The starting design is an antibody Fv modelled against a (p)ppGpp synthase/HD superfamily hydrolase from Hyphomicrobiales, with VH making most of the contact.

Target: MTMLRDAITMAALAHDGQTDKIGAPYIFHPLRVASTFSDEMLQVIAVLHDVVEDTDTALSDIDARFPQAVVNAVEALTRRSEESYKKFIDRVALNPNARLVKIADIRDNLRPGRTPSSAV

Starting design: VH: QVQLQESGPGLVKPSETLSLTCAVSGHSISEDYYYGWIRQPPGRGLEWIGSIRSEGSISTNPSLKSRATISVDTSKNQFSLKLNSVTAADTAVYYCARKDYTTKRFAYWGQGTLVTVSS VL: DIQLTQSPSFLSASVGDRVTIICRASQGAGSTAAWYQQKPGKAPKLLIYATSNLVSGVPSRFSGSGSGTEFTLTISSLQPEDFATYYCQQRRGAFLTFGQGTKVEIK

Structure prediction before any mutation:
């Protein structure tokens, strides 16, 4: 609970001012991804999955607050310079926790903002 | 090699919409980078207008949020800026740019295009 | 909103001089700074990110430091090609702010 609270606080600050294409707060995306898991560690990784990419937050800031498994998964989910998307996805697949979060991330990105295409 | 090139009208009349497009080469825009627009009035400093990630997250300078729209067209490998209701204060060189994942800052810039708002 | 104020706004220096530019933020403990160089008629060029990290290919005479609300760009021995305007930049959430710029002229 404290771990998830700290992750949500960090992500909410990091994504402040971001919106999706329909104008909703971007923070709802990582929160929706987190909500697909019951395991707290996966929830924390999901909440933080874009924080290093999108903000000045470093992996060392995450390491100071969260277990190594979270740090390793967030690192795996963080794209590197000169890394093609295919290479990035291949690297994500090597971390079991990052893989699960990325699958959920992709599913959320494919959900329509409208009702007709959400029949899963 | 990443290259970015601004295009659009160099002259826009007051109260109309400024519309610019940035062509991206060297990679597919669907590779999920952050892109942005920055402007610079003649003889003045840089002003960030906004950023867009190709999967749809947007952030916009609060001072311009009511007038600025940033969008991506993956089929054309382009992203765009529309700025409504322009005045002479919107006269500037407009740059498009892309972030680098290591630096988390705009490391790749277009050459810039001057847009003049005048009757 | 974060406001960034650079000091000085303008300076004139000789080749070989040590040049220091200061960027002060109106708020924001835990922030980092980036620094850009812009030559006349050219797009800005990123020099420093995360306060002190030099971008690959940037000469080692450039350095950055700072924390809290004050950040510094230093050029240890000014060269003729360093004639430019320098901008600091910070981020809060998704919002980016540039300083007003410091124009460096060579005597």
């Amino acid at each position: 609970m404290t771990m998830l609270r700290d992750a949500i606080t960090m992500a909410a600050l990091a994504h402040d001012g971001q919106t999706d294409k329909i104008g909703a707060p971007y923070i709802f995306h990582p929160l929706r991804v987190a909500s697909t898991f019951s395991d707290e560690m996966l929830q924390v990784i999901a909440v933080l999955h874009d924080v290093v990419e999108d903000t000045d937050t470093a992996l060392s800031d995450i390491d100071a607050r969260f277990p190594q498994a979270v740090v390793n998964a967030v690192e795996a989910l963080t794209r590197r310079s000169e890394e093609s998307y295919k290479k990035f996805i291949d690297r994500v697949a090597l971390n079991p926790n990052a893989r699960l979060v990325k699958i959920a991330d992709i599913r959320d990105n494919l959900r329509p903002g409208r009702t007709p295409s959400s029949a899963v | 090699q990443v290259q970015l090139q601004e295009s659009g009208p160099g002259l826009v009349k007051p109260s109309e919409t400024l519309s610019l497009t940035c062509a991206v080469s060297g990679h597919s825009i669907s590779e999920d980078y952050y892109y942005g627009w920055i402007r610079q009035p003649p003889g003045r400093g840089l002003e960030w207008i906004g950023s867009i990630r190709s999967e749809g997250s947007i952030s916009t300078n609060p001072s311009l949020k009511s007038r600025a729209t940033i969008s991506v067209d993956t089929s054309k490998n382009q992203f765009s800026l529309k700025l409504n209701s322009v005045t002479a204060a919107d006269t500037a060189v407009y740059y498009c740019a892309r972030k680098d994942y290591t630096t988390k800052r705009f490391a790749y810039w277009g050459q810039g295009t001057l847009v003049t708002v005048s009757s | 909103d974060i406001q960034l104020t650079q000091s000085p706004s303008f300076l004139s220096a000789s080749v070989g001089d040590r040049v220091t530019i200061i960027c002060r933020a109106s708020q924001g403990a835990g922030s980092t700074a980036a620094w850009y160089q812009q030559k006349p008629g050219k797009a800005p060029k990123l020099l420093i990110y995360a306060t002190s990290n030099l971008v690959s290919g940037v000469p080692s005479r450039f350095s950055g430091s700072g924390s809290g609300t004050e950040f510094t760009l230093t050029i240890s021995s000014l060269q003729p090609e360093d004639f430019a305007t320098y901008y600091c930049q910070q981020r809060r959430g998704a919002f980016l702010t540039f300083g007003q710029g410091t124009k460096v002229e060579i005597k």

All structures and binding changes here are computed, and none has been confirmed by measurement. Numbering is sequential along each chain. Binder residues carry VH or VL, and unlabelled residues are the target's.

In CDR-H2, VH R53 forms salt bridges with an acidic cluster of D50, E53 and D54, while the neighbouring backbone pairs with T19 and K21. CDR-H3 lies against R79 to E82, and its VH K104 hydrogen-bonds to the backbone of V52, T55 and T57. VL covers D16 to Q18 and D54 to D56. Each variant is built on and compared with the template, the best design so far.

VH T102D replaces a CDR-H3 threonine that hydrogen-bonds to S81. The variant is predicted to be about as able to bind as the template. Aspartate adds packing and a bond to the S81 backbone, perhaps offset by the cost of desolvating a charge.

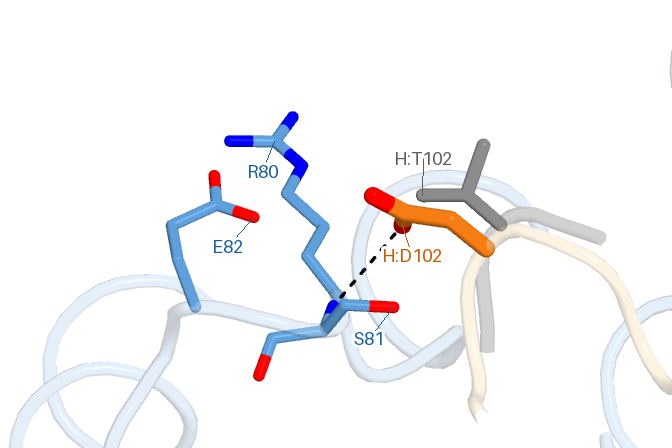
VH T102D beside R80, S81 and E82, with the old side chain gray, the new one orange and target residues blue. Dashes in these pictures mark polar contacts in a single prediction; a bond that most other predictions lack is treated as absent in the text.

VL G30S changes a CDR-L1 glycine with no persistent target contact. In the model, it leaves the Fv binding about as tightly. Serine finds no partner either, which probably explains the indifference.

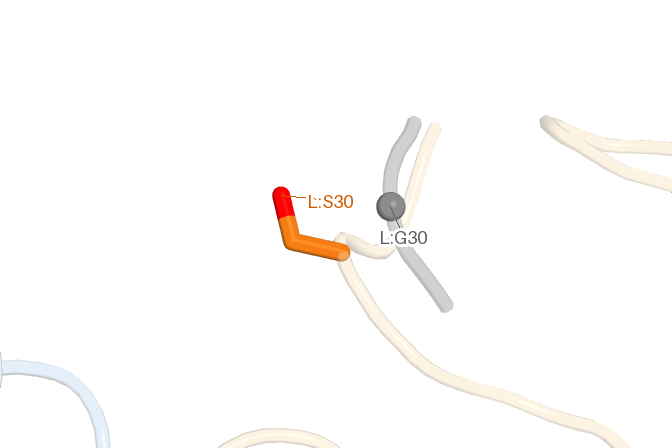
VL G30S, with no target residue near enough to draw.

VH D100K reverses the charge of a CDR-H3 aspartate that bonds to S81 and sits near the acidic E82. The computed outcome for engagement is a large loss. The complex can no longer be placed reliably, so contacts cannot explain why an apparently complementary charge fares so badly.

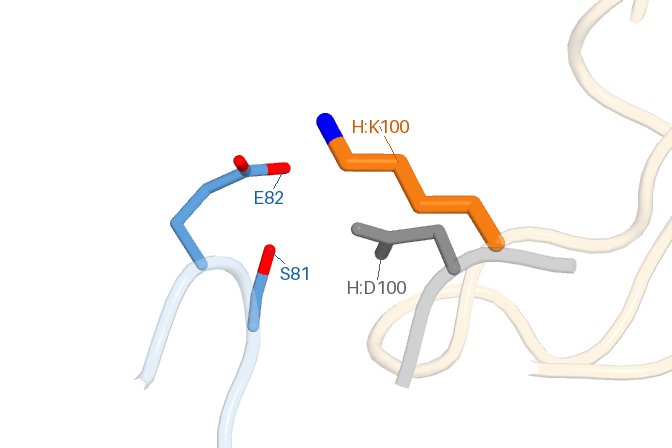
VH D100K beside S81 and E82.

VH S54T alters a serine that grazes K21, and VL A94G trims an alanine that rests on Q18 and pairs with the D16 backbone. Together they seem to leave predicted complex formation unaffected. A backbone hydrogen bond to K21 appears and the Q18 packing goes, changes that may be minor or may cancel.

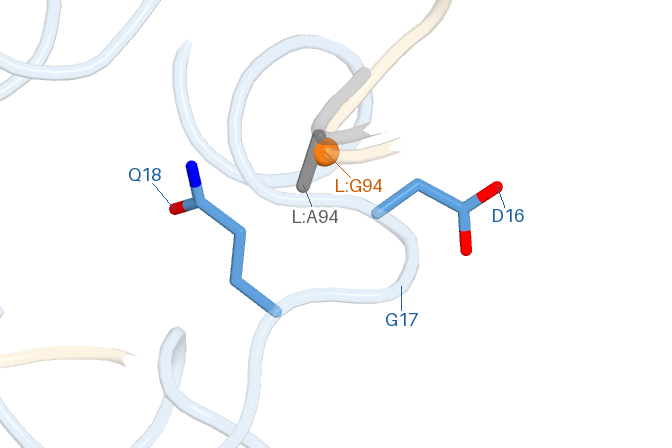
VL A94G beside D16, G17 and Q18.

VL T32S removes a methyl from a CDR-L1 threonine that both touches and hydrogen-bonds to D56. This Fv is expected to bind about as strongly as the template. Serine keeps only the bond, suggesting that the packing is dispensable.

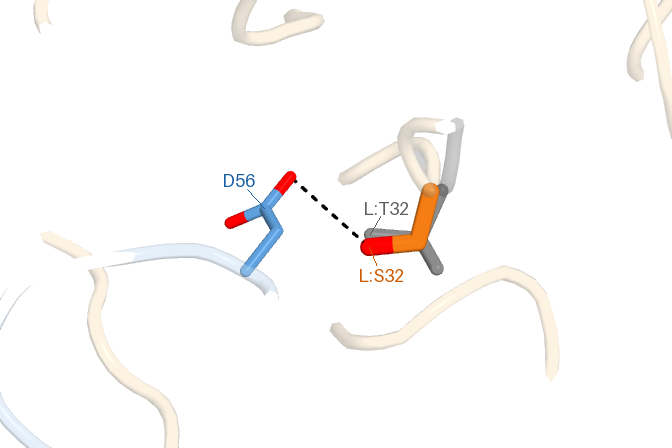
VL T32S beside D56.

VH R53P, VH I58L and VH T102P change the residues that meet the acidic cluster, T19 and S81, respectively. The variant is predicted to be far less able to bind. No dependable arrangement emerges. Losing the arginine's charge is a plausible cause, but prolines also constrain loops and remove backbone donors.

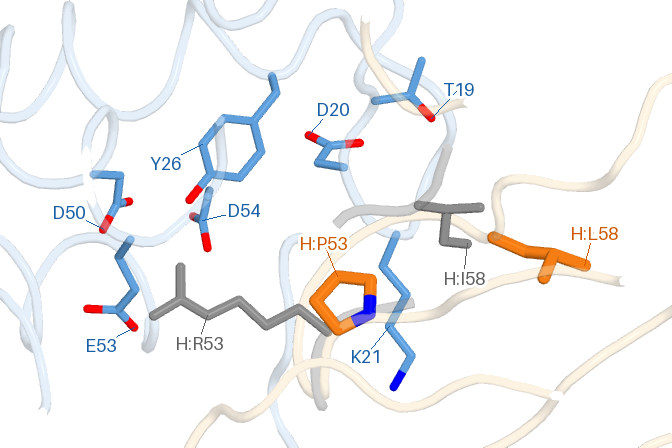
VH I58L and VH R53P near T19, K21, D50, E53 and D54.

VH E31L removes a CDR-H1 glutamate salt-bridged to R79, and VH S57N enlarges a serine lying against Y26. In the model, the pair leaves the Fv binding less tightly. Leucine keeps only the backbone bond to R79, while asparagine adds bonds to Q18 and D54. VH R53 also loses its bridge to D50, so the new bonds may not repay the lost ion pairs.

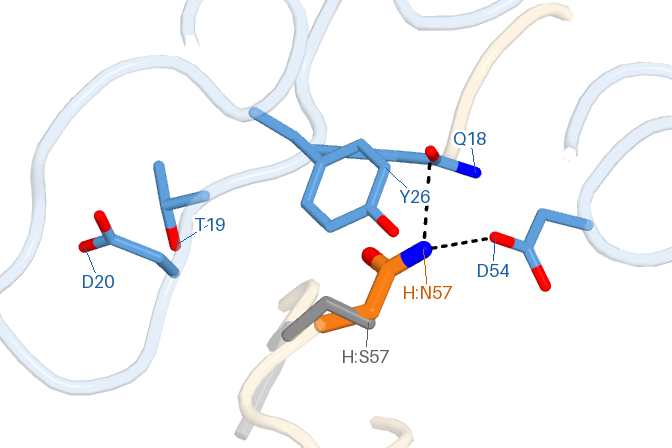
VH S57N among Q18, Y26 and D54.

VH E31D shortens that same partner of R79, while VL R91L replaces a CDR-L3 arginine that bonds to the D54 backbone and leans on T55 and D56. The computed outcome is a large improvement, and this variant replaces the starting design as the template. VH D31 trades the salt bridge for packing against Y85, and VL L91 keeps the contact with T55 and D56. The VL G93 backbone now bonds to D56, while VH R105 and VL T32 give up their bonds to it and VL A94 releases D16. CDR-L3 may have found a better seat, though neither mutation is tested alone.

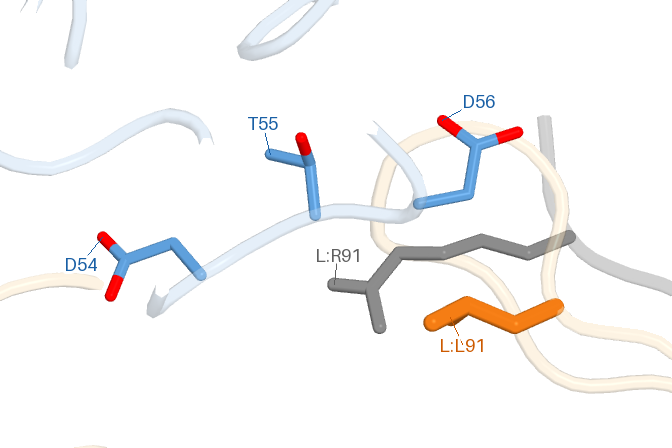
VL R91L against D54, T55 and D56.

VH R53Y, VH I58Y and VL G93S alter the arginine at the acidic cluster and the backbone partners of T19 and D56. Relative to the template, they are predicted to disfavor complex formation strongly. VH Y53 merely brushes E53, VH Y58 still pairs with T19, and VL S93 leaves D56 for L13 and D16. Losing both the salt bridges and the glycine's backbone bonds is the likely cost.

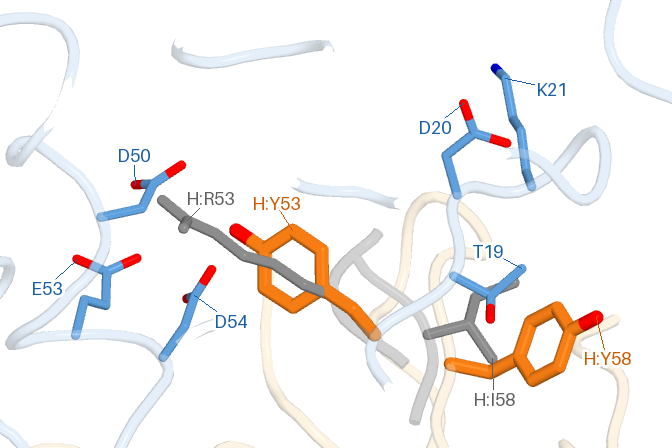
VH I58Y and VH R53Y near T19, D50, E53 and D54.

VL R92Y replaces an arginine now only skimming D56, and VL A94S adds a hydroxyl to the alanine on Q18. This Fv is expected to bind more weakly. The contacts are essentially unchanged and offer no explanation, although removing a positive charge near an acidic surface could matter.

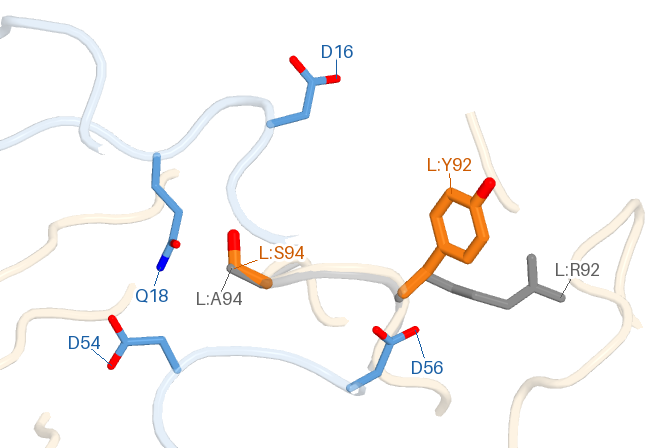
VL A94S and VL R92Y near D16, Q18, D54 and D56.

VH Y34R changes a tyrosine bonded to D54, VH S57D a serine contacting Q18, Y26 and D54, and VH Y101F a ring lying on E53, R79 and R80. The variant is predicted to be about as able to bind. VH R34 bridges to E53 and D54, but VH R53 loses its E53 bridge and VH D57 lacks the serine's hydrogen bonds. Phenylalanine preserves the ring's packing. Gains and losses here and elsewhere probably balance.

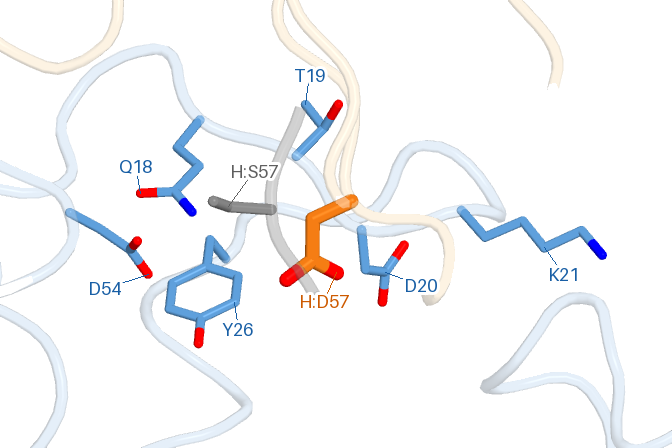
VH S57D among Q18, Y26 and D54.

VH D100S neutralizes the aspartate that bonds to S81 near E82. In the model, it leaves the Fv binding less tightly. Serine keeps the bond and removes the apparent repulsion, so the contacts do not account for this. Taken with the lysine result, it suggests that aspartate may help shape CDR-H3.

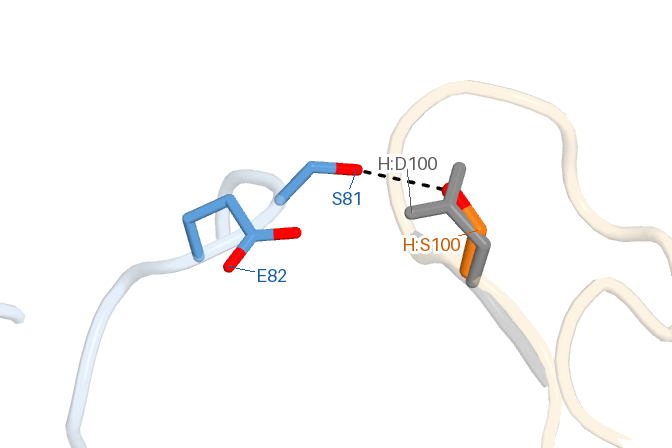
VH D100S beside S81 and E82.

VH D31A truncates the aspartate that touches Y85 and bonds through its backbone to R79. The computed outcome is no appreciable change. The Y85 contact goes, the backbone bond stays, and VH R53 gains a bond to Y26. An acidic side chain appears unnecessary here.

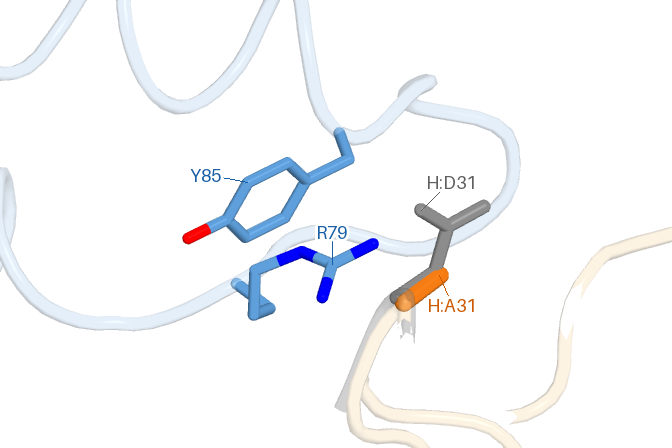
VH D31A beside R79 and Y85.

VH E55Y replaces a CDR-H2 glutamate that scarcely reaches K21, N109 and R114. It is predicted to favor complex formation and joins the template. The tyrosine lies against N109 and P116, and framework VH T74 also meets P116. A ring against proline probably buries surface that a flexible, hydrated carboxylate leaves unused.

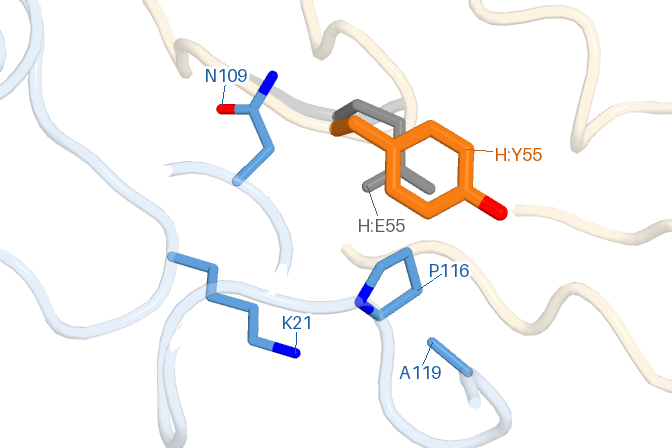
VH E55Y among K21, N109, P116 and A119.

VH S54E lengthens a serine that now just brushes P116. This Fv is expected to bind about as strongly as the template. Glutamate forms a salt bridge with K21, but VH Y33 loses R79 and VH Y34 loses E53, which may cancel the benefit.

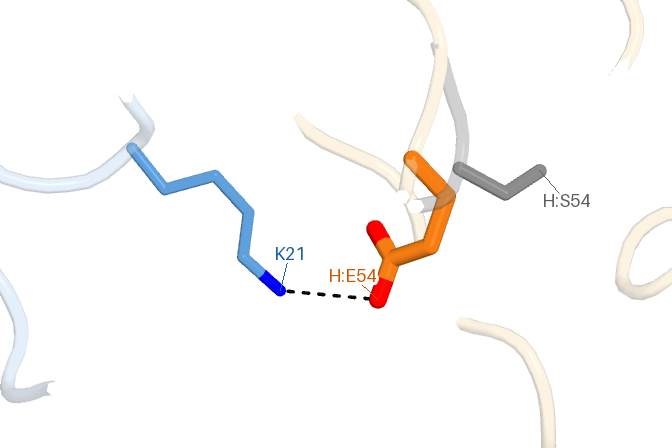
VH S54E beside K21.

VH Y34I removes a ring that contacts E53 and bonds to D54, VH S54T alters the serine near P116, and VH T102D changes the threonine bonded to S81. The variant is predicted to be better able to bind, and all three mutations enter the template. Isoleucine hardly reaches the two acids, VH T54 and VH G56 gain backbone bonds to K21, and VH D102 engages S81 more fully. Both VH S54T and VH T102D appear in earlier neutral variants, so the gain may come from the isoleucine, the combination or the changed template.

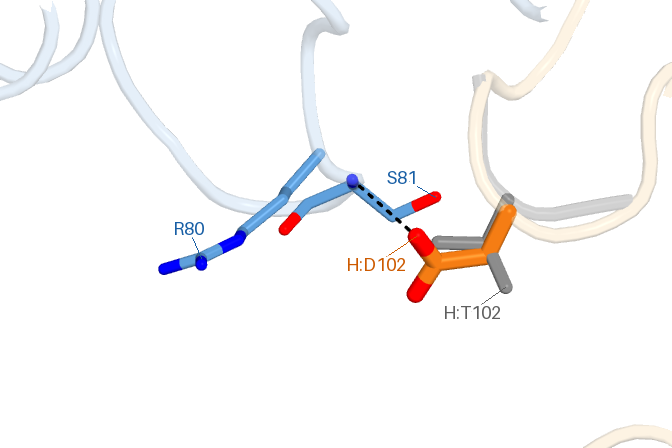
VH T102D beside R80 and S81.

VH Y33N shrinks a CDR-H1 tyrosine that rests on and hydrogen-bonds to R79. In the model, it leaves the Fv binding about as tightly, and the template stands. Asparagine nearly loses touch with R79, but VH Y101 picks up a bond to it, possibly compensating.

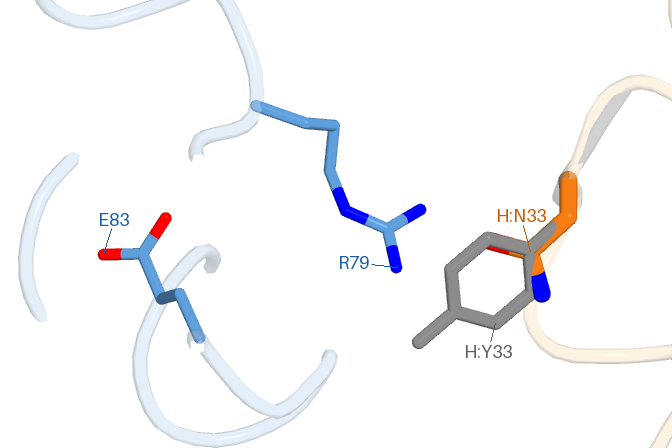
VH Y33N beside R79 and E83.

The best design carries VH E31D, VH Y34I, VH S54T, VH E55Y, VH T102D and VL R91L. It is predicted to bind far better than the start, with a confidently modelled interface.

Final design: VH: QVQLQESGPGLVKPSETLSLTCAVSGHSISDDYIYGWIRQPPGRGLEWIGSIRTYGSISTNPSLKSRATISVDTSKNQFSLKLNSVTAADTAVYYCARKDYDTKRFAYWGQGTLVTVSS VL: DIQLTQSPSFLSASVGDRVTIICRASQGAGSTAAWYQQKPGKAPKLLIYATSNLVSGVPSRFSGSGSGTEFTLTISSLQPEDFATYYCQQLRGAFLTFGQGTKVEIK

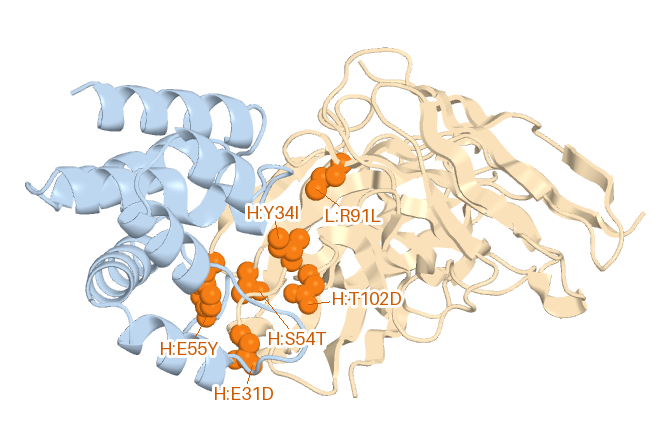
The final complex, with the target pale blue, the binder pale orange and side chains that differ from the start as orange spheres.

Against this target, the predictions favor well-placed positive charges: VH R53 at D50, E53 and D54, and VH K104, never varied, on the adjacent backbone. They favor aromatic rings at VH 55, against N109 and P116, and at VH 101, against E53, R79 and R80. Aspartate is preferred at VH 100 despite nearby E82, and CDR-H2 should keep its backbone bonds to T19 and K21. Around D56, the favored arrangement is leucine at VL 91 with glycine at VL 93, although that evidence comes from combined mutations.

VH 31, VH 33 and VH 54 tolerate different side chains, and an extra hydrogen bond or salt bridge does not by itself promise a gain. The predictions argue against lysine or serine at VH 100, and against combinations that remove VH R53, put prolines into the contacting loops or rework VL 92 and VL 94 together.